# Antibody replacements at a helical site on Prevotella filament-A precursor

A histidine near the end of a helix stood out in this site on the filament-A precursor from Prevotella, because both chains of the starting antibody Fv closed around it. All structures and binding effects described here were computed, and none was measured.

Target sequence: MKTIIESLLELADISDNNNRIKLYKGMAQKLRDATKEVQFHLMECFYSNLCGLMAHSEMGRTEYKKVNQLLEHFHNILVK

Starting Fv: VH: QVQLQESGPGLVAPSQSLSITCTVSGFSLTSYGVNWVRQPPGKGLEWLGMIRGSGATLYNSALKSRLSISKDNSKSQVFLKMNSLHTDDTARYYCARGNDLSMDYWGQGTTLTVSS VL: DIVLTQSPASLSASVGETVTITCRASGNLYLNVAWYQQKQGKSPQLLVYYAEYLADGVPSRFSGSGSGTQYSLKINSLQPEDFGSYYCQHVNSPSITFGGGTKLEIK

Structure prediction before any mutation:
């Protein structure tokens, strides 16, 4: 969980899109504030959102690569 | 300063093809995707598809067999083609700039009437 | 596939009132919801993205919320310029789907 929060904040630092910056920071804050049960539900939502961004967004190579790495971390946690 | 403007034929007979051009300014077509959305008179919005900065396309699955989206980056133009028109295709057609999962700037739209 | 149902289909309200428009889905939307405003005879304009974030230039009297299968747009202290139609939008990659719309009229 701490690694996911750190990765989201790192994405916020490198993204050039204000909407994505707000989104990454918001995701990190929600995960930080949530209980463990709520965190799992939030992670399902955020996984879906990040997949949608991969399909529709115009992001730079560095941001794209970090989102892919983050999606792998999400997947590993969600499948247990 | 971001602007999109649609231009099309206005009136087309059934079974013919539609060709609409979206001309953009204030942004590069390599940096933003462009969506196509239509709205029948007095009805809601229907997403048709999009073309990404890379040139990759996504289509509404119900319409995919009739749609083709392409672009010319150097002319700042995006093209919508739709074959085998029916009267149900009568609508106002919009192009809209994609910003992630949403559409932040829209053209004024152009009306297509499909009628004999 | 996910069906979006907006309610109410139309709504009459006075300037200064607070209204809430709802978008309900047949399945989990995972916060992938945007809201658009369309004034009569005009193009849609983005209000809210990702369920709760205001687009640039949108007044703070607009707010989005929700989770799971139900999402809402709230307009506090209606202004004359707020009357028009409102649409929710969901993204279920690769498709984008709009709700049926809610028409907000002056009482």
């Amino acid at each position: 969980m701490k690694t996911i929060i750190e990765s989201l904040l790192e994405l916020a630092d490198i993204s050039d899109n204000n909407n994505r910056i707000k989104l990454y920071k918001g995701m990190a804050q929600k995960l930080r504030d949530a209980t463990k049960e709520v965190q799992f539900h939030l992670m399902e939502c955020f996984y879906s959102n990040l997949c949608g961004l991969m399909a529709h967004s115009e992001m730079g190579r560095t941001e794209y690569k970090k989102v892919n790495q983050l999606l792998e971390h999400f997947h590993n946690i969600l499948v247990k | 300063q971001v602007q999109l403007q649609e231009s099309g034929p206005g009136l087309v007979a059934p079974s013919q093809s539609l060709s609409i051009t979206c001309t953009v300014s204030g942004f590069s077509l390599t940096s933003y995707g462009v969506n196509w959305v239509r709205q029948p008179p007095g009805k809601g919005l229907e997403w048709l598809g999009m073309i990404r900065g890379s040139g990759a396309t996504l289509y509404n699955s119900a319409l995919k067999s009739r749609l083709s989206i392409s672009k010319d980056n150097s002319k700042s133009q995006v093209f919508l083609k739709m074959n085998s028109l029916h009267t149900d295709d009568t609508a106002r057609y919009y192009c809209a700039r994609g910003n992630d999962l949403s559409m932040d700037y829209w053209g004024q739209g152009t009306t297509l009437t499909v009628s004999s | 596939d996910i069906v979006l149902t907006q309610s109410p289909a139309s709504l009459s309200a006075s300037v200064g009132e607070t209204v809430t428009i709802t978008c309900r889905a047949s399945g989990n939307l995972y916060l992938n919801v945007a809201w658009y405003q369309q004034k009569q005879g005009k193009s849609p304009q983005l209000l809210v993205y990702y369920a709760e974030y205001l687009a640039d230039g949108v007044p703070s009297r607009f707010s989005g919320s929700g989770s799971g299968t139900q999402y809402s747009l709230k307009i506090n202290s209606l202004q004359p310029e707020d009357f028009g139609s409102y649409y929710c939008q969901h993204v279920n990659s690769p498709s984008i789907t709009f709700g049926g719309g809610t028409k907000l009229e002056i009482k």

Antibody residues are marked HC (heavy chain) or LC (light chain), and unmarked residues belong to the target. Numbering is sequential along each chain. Each design was made from, and compared with, the best design up to that point, called the template.

The histidine, His56, lay against HC Met50, HC Arg52, HC Leu101, LC Val91 and LC Ile96. The heavy chain also formed salt bridges with Arg20 and Glu58, while the light chain covered helical surface around Leu23 and Asn49.

## The Leu23 and Arg20 patches

LC Tyr50Gly removed a CDR-L2 ring that rested on Leu23. Predicted affinity decreased. Glycine made only marginal contact with Leu23, and LC Tyr53 came to lie against that leucine. Glycine's greater backbone freedom may have unsettled the loop. The starting Fv remained the template.

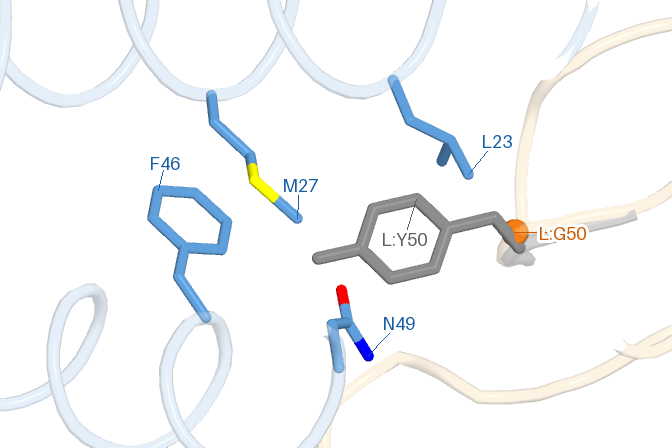
LC Tyr50Gly near Leu23, Met27, Phe46 and Asn49, with the old side chain in gray, the new one in orange and target residues in blue. The close-ups each come from a single predicted structure, whose polar contacts are dashed; the discussion ignores those that don't recur across predictions.

LC Tyr50Arg exchanged the same ring on Leu23 for a long, positively charged side chain. Computed binding went down sharply, and the replacement was dropped. No reliable bound arrangement emerged, so the cause was uncertain, although a charge may be hard to accommodate on this largely nonpolar patch.

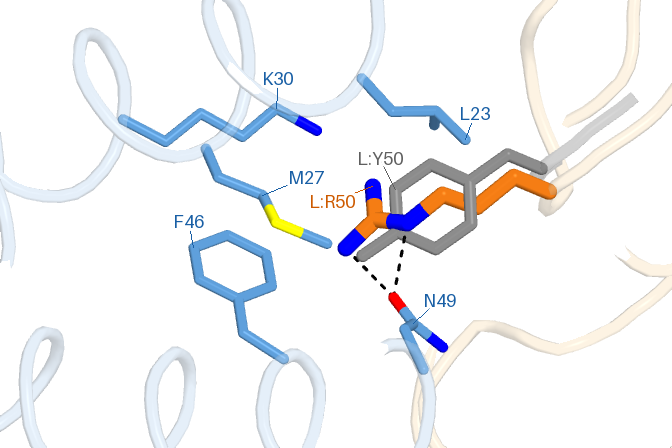
LC Tyr50Arg with Leu23, Met27, Lys30, Phe46 and Asn49.

HC Asp100Tyr altered a CDR-H3 residue that formed a salt bridge with Arg20, hydrogen-bonded to Ser57 and lay against Arg20 and Leu53. The modelled interaction got weaker, so aspartate stayed. The complex could not be placed with confidence. Tyrosine is bulky and neutral, and probably could not substitute for a compact carboxylate paired with arginine.

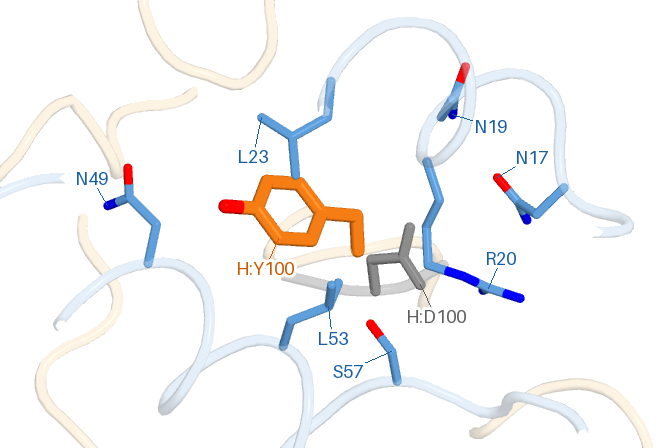
HC Asp100Tyr among target residues including Arg20, Leu53 and Ser57.

LC Tyr50His put a smaller, more polar ring in place of the tyrosine on Leu23. Predicted affinity decreased, and the template was unchanged. Histidine still met Leu23, but LC Tyr30 lost contact with Glu44 and LC Asn32 lost its hydrogen bond to Ser48. The replacement may have shifted how neighbouring CDR-L1 sat on the target.

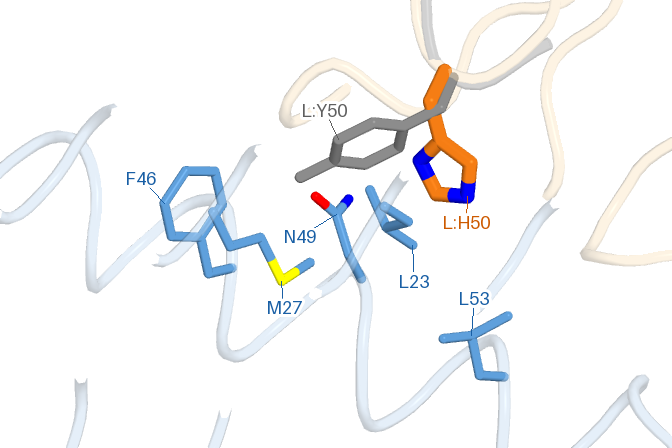
LC Tyr50His with Leu23, Met27, Phe46, Asn49 and Leu53.

## Around Glu58 and His56

HC Tyr32Phe removed the hydroxyl from a CDR-H1 residue that only grazed Glu58. Computed binding stayed about level, and the replacement was not kept. Phenylalanine was equally peripheral, suggesting that the hydroxyl contributed little.

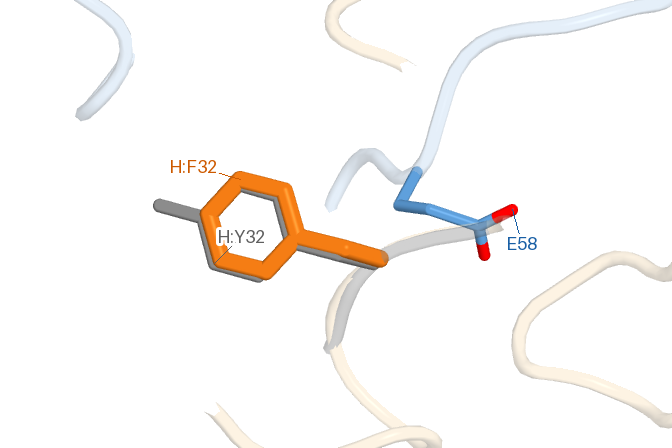
HC Tyr32Phe beside Glu58.

LC Ser93Leu enlarged a CDR-L3 residue that had faint contact with Ala55 and His56. The modelled interaction was essentially unchanged, so serine stayed. Leucine reached Cys51 and Gly52, but covering this extra surface apparently brought no net benefit.

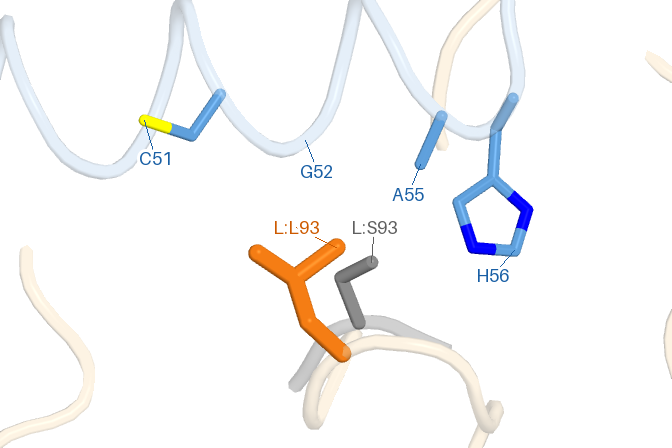
LC Ser93Leu with Cys51, Gly52, Ala55 and His56.

HC Leu101Ser shortened a CDR-H3 side chain that lay against Gly52, Leu53 and His56. Predicted affinity increased, and this design became the template. Serine retained only the His56 contact, while LC Tyr53 settled against Leu23. One possible explanation was that leucine's particular shape fitted poorly near Leu53, and that removing it let the Fv seat better.

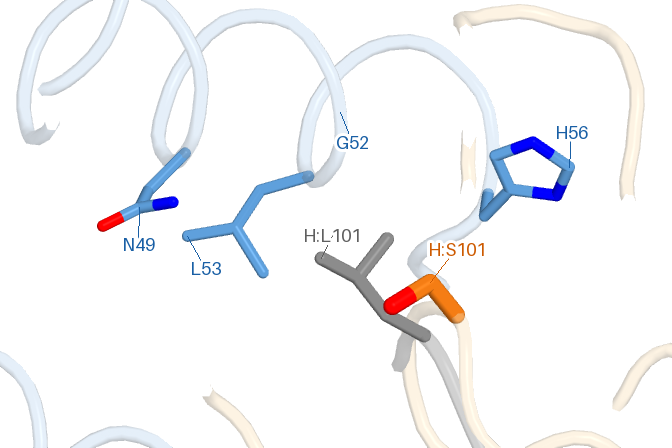
HC Leu101Ser with Asn49, Gly52, Leu53 and His56.

## The Leu23 and Asn49 surface

LC Tyr50Ser was made on the new template, where the tyrosine touched both Leu23 and Asn49. Computed binding showed no clear change, and tyrosine was retained. Serine hardly reached either residue. LC Leu31 gained contact with Phe46, and LC Tyr49 gained a hydrogen bond to the Asn19 backbone. Meanwhile, LC Tyr30 left Glu44, and hydrogen bonds were lost from HC Arg52 to the Met54 backbone and from LC Asn32 to Ser48.

These shifts may have balanced out. The ring was evidently dispensable in this template, although the different backgrounds prevented a direct comparison with glycine.

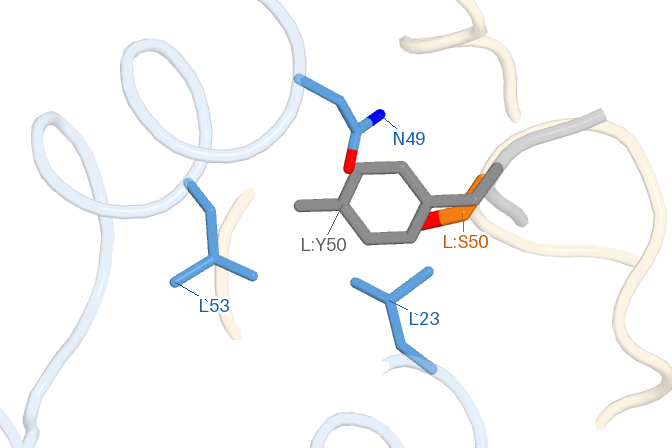
LC Tyr50Ser with Leu23, Asn49 and Leu53.

## The heavy-chain side of the interface

HC Ser31Asp added a negative charge to a CDR-H1 position at the fringe of Glu58. Predicted affinity held roughly steady, and the template stood. Aspartate also made little contact, and was probably too distant for the like charges to matter.

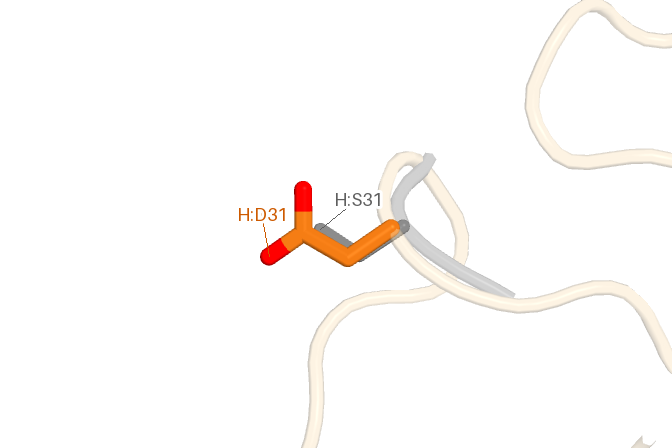
HC Ser31Asp, with no target residue close enough to be drawn.

HC Ser101Ile placed a branched hydrophobic side chain where serine touched His56. The modelled interaction was about as strong as before, so serine remained. Isoleucine contacted Gly52 and His56 but, like serine, not Leu53. The earlier gain therefore seemed to reflect the removal of leucine more than any need for a small or polar residue.

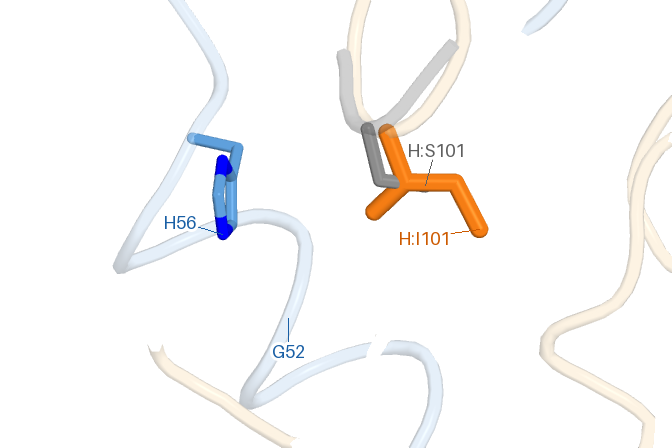
HC Ser101Ile with Gly52 and His56.

HC Asn99Gly deleted the CDR-H3 amide that hydrogen-bonded to Asn17, in a target loop. Computed binding went down steeply, and the design was discarded. Its bound position was too uncertain to interpret. Loss of the hydrogen bond could have contributed, as could added flexibility next to HC Asp100.

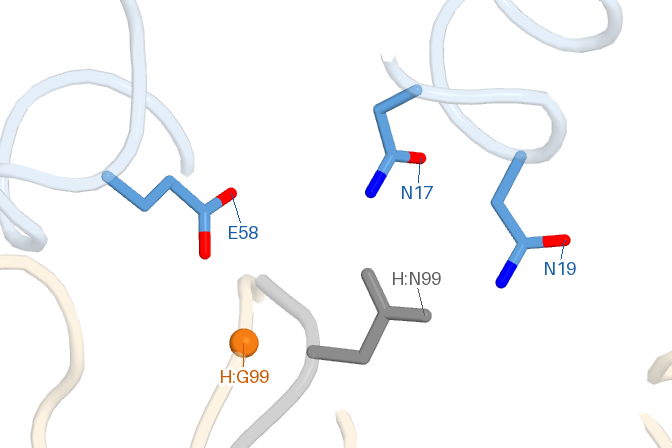
HC Asn99Gly with Asn17, Asn19 and Glu58.

## CDR-L2 along the Asn19 helix

LC Leu54Tyr changed a residue that hydrogen-bonded to Lys22 through its own backbone. Predicted affinity decreased, and leucine was kept. The backbone bond survived and tyrosine added no contact, while HC Ser101 lost touch with His56. That distant loss suggested a shift in the Fv's seating, but the local contacts did not explain the result.

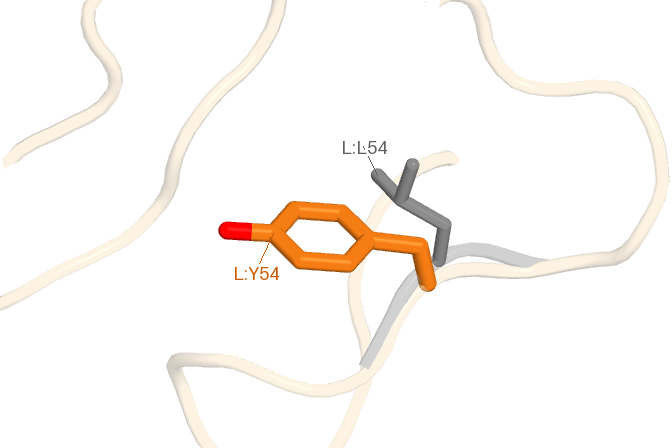
LC Leu54Tyr, with no target residue near enough to be shown.

LC Ala55Glu lengthened the next residue, which had no consistent contact with the target. The modelled interaction got stronger, and the replacement joined HC Leu101Ser in the template. Glutamate formed a hydrogen bond with Asn19. The gain probably came from a side chain long enough to reach that amide and able to accept a bond from it.

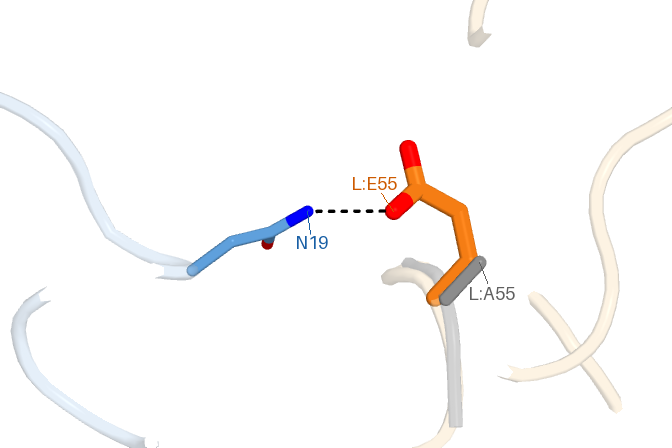
LC Ala55Glu beside Asn19.

LC Tyr50Leu swapped the ring on Leu23 and Asn49 for an aliphatic side chain. Predicted affinity decreased greatly, so tyrosine again stayed. Leucine touched the same residues, leaving the loss unexplained by contacts. Since serine had been tolerated and leucine was not, hydrophobicity alone did not appear to govern this position.

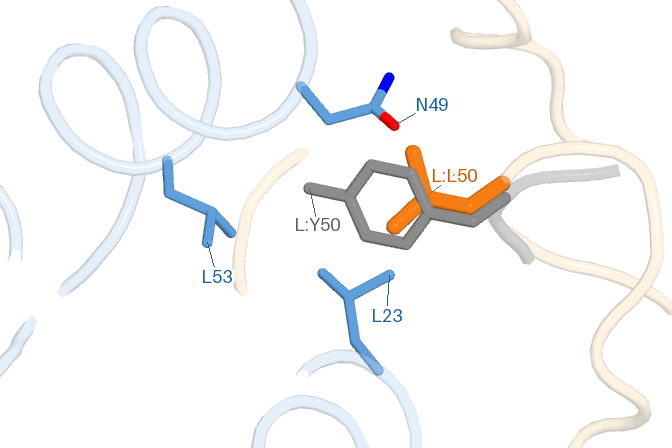
LC Tyr50Leu with Leu23, Asn49 and Leu53.

## The Cys45 and Lys30 edges

LC Leu31Phe enlarged a CDR-L1 side chain resting on Cys45. Computed binding went down, and the template was retained. Phenylalanine touched Phe46 as well as Cys45, but the hydrogen bonds from LC Asn32 to Ser48 and from LC Glu55 to Asn19 disappeared. The larger ring may have pushed the Fv away from its polar partners.

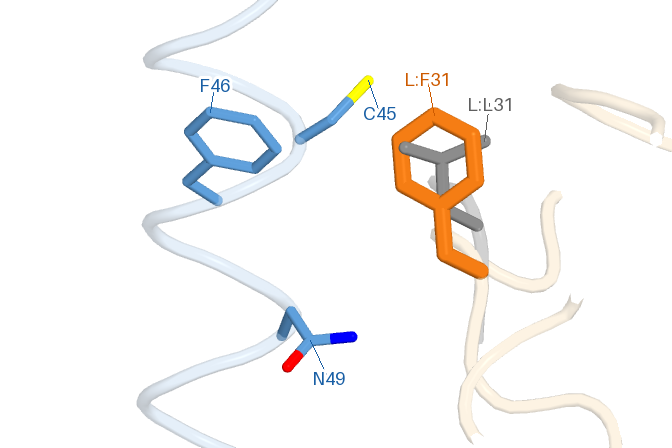
LC Leu31Phe with Cys45, Phe46 and Asn49.

LC Glu52Asp shortened the CDR-L2 residue that formed a salt bridge with Lys30. Predicted affinity increased, making this design the template. Aspartate preserved the salt bridge, and LC Tyr53 gained hydrogen bonds to the backbone of Leu23 and Met27. The shorter side chain plausibly let the loop sit closer to the helix while keeping the charges paired.

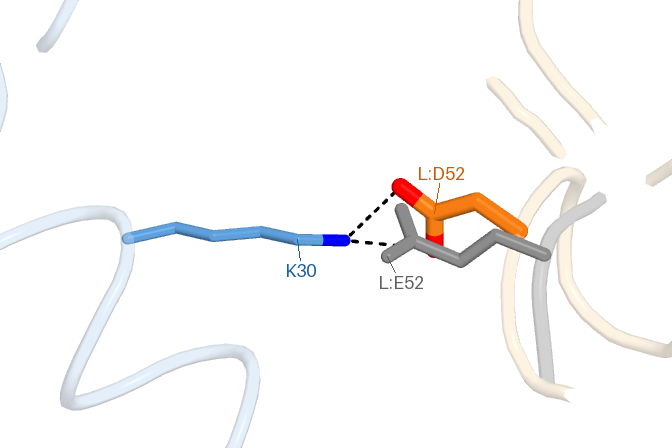
LC Glu52Asp beside Lys30.

LC Leu31Phe was then repeated on this template, in which leucine still rested on Cys45. The modelled interaction again got weaker, and leucine was kept. The ring spread across Leu42, Cys45 and Phe46, while HC Arg52 lost its hydrogen bond to the Met54 backbone. In both backgrounds, added nonpolar contact appeared to come at the expense of hydrogen bonding elsewhere.

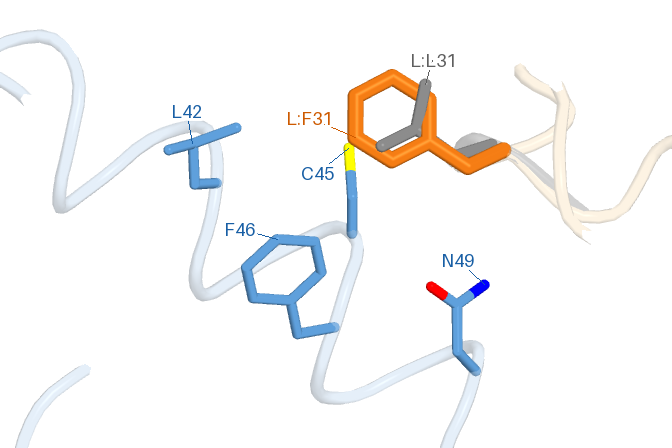
LC Leu31Phe with Leu42, Cys45, Phe46 and Asn49.

## The resulting interface

The best design combined HC Leu101Ser with LC Glu52Asp/Ala55Glu. Its predicted affinity was far higher than that of the starting Fv, and its interface was modelled with confidence.

Final Fv: VH: QVQLQESGPGLVAPSQSLSITCTVSGFSLTSYGVNWVRQPPGKGLEWLGMIRGSGATLYNSALKSRLSISKDNSKSQVFLKMNSLHTDDTARYYCARGNDSSMDYWGQGTTLTVSS VL: DIVLTQSPASLSASVGETVTITCRASGNLYLNVAWYQQKQGKSPQLLVYYADYLEDGVPSRFSGSGSGTQYSLKINSLQPEDFGSYYCQHVNSPSITFGGGTKLEIK

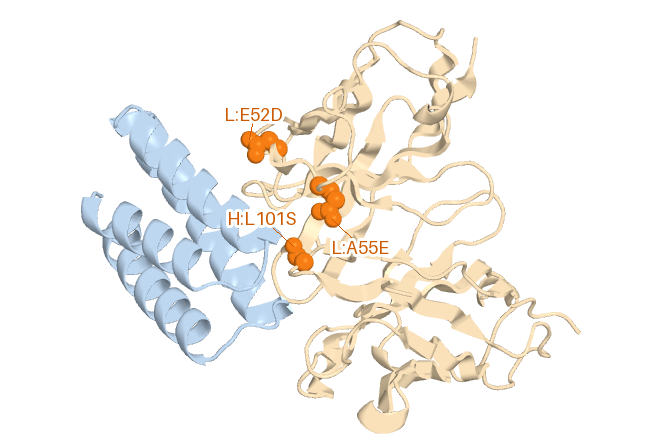
The whole final complex, with the target in pale blue, the Fv in pale orange and side chains that differ from the start as orange spheres.

On the heavy chain, the predictions favored an amide at HC 99 for Asn17 and a carboxylate at HC 100 for Arg20 and Ser57, though only one alternative was tried at each. Beside His56, serine or isoleucine at HC 101 was preferable to leucine. HC Arg52, never replaced, lay against His56, paired with Glu58 and bonded to the nearby target backbone.

On the light chain, the predictions favored acidic residues of suitable reach: aspartate at LC 52 for Lys30 and glutamate at LC 55 for Asn19. Tyrosine was unsurpassed at LC 50, with serine comparable, and leucine was preferred at LC 31 and LC 54. Other contacts went untested, including LC Tyr49 with Asn19 and Lys22, LC Tyr53 along the Leu23 helix, LC Asp56 with Asn18 and Lys22, and LC Asn32 with Ser48 and Asn49.

The replacements tried at HC 31, HC 32 and LC 93 offered no predicted benefit. The computed results argued most strongly against glycine at HC 99 and arginine or leucine at LC 50. They also disfavored glycine or histidine at LC 50, and the aromatic replacements at HC 100, LC 31 and LC 54. Overall, the predictions favored well-placed hydrogen bonds and charge pairs over added hydrophobic bulk.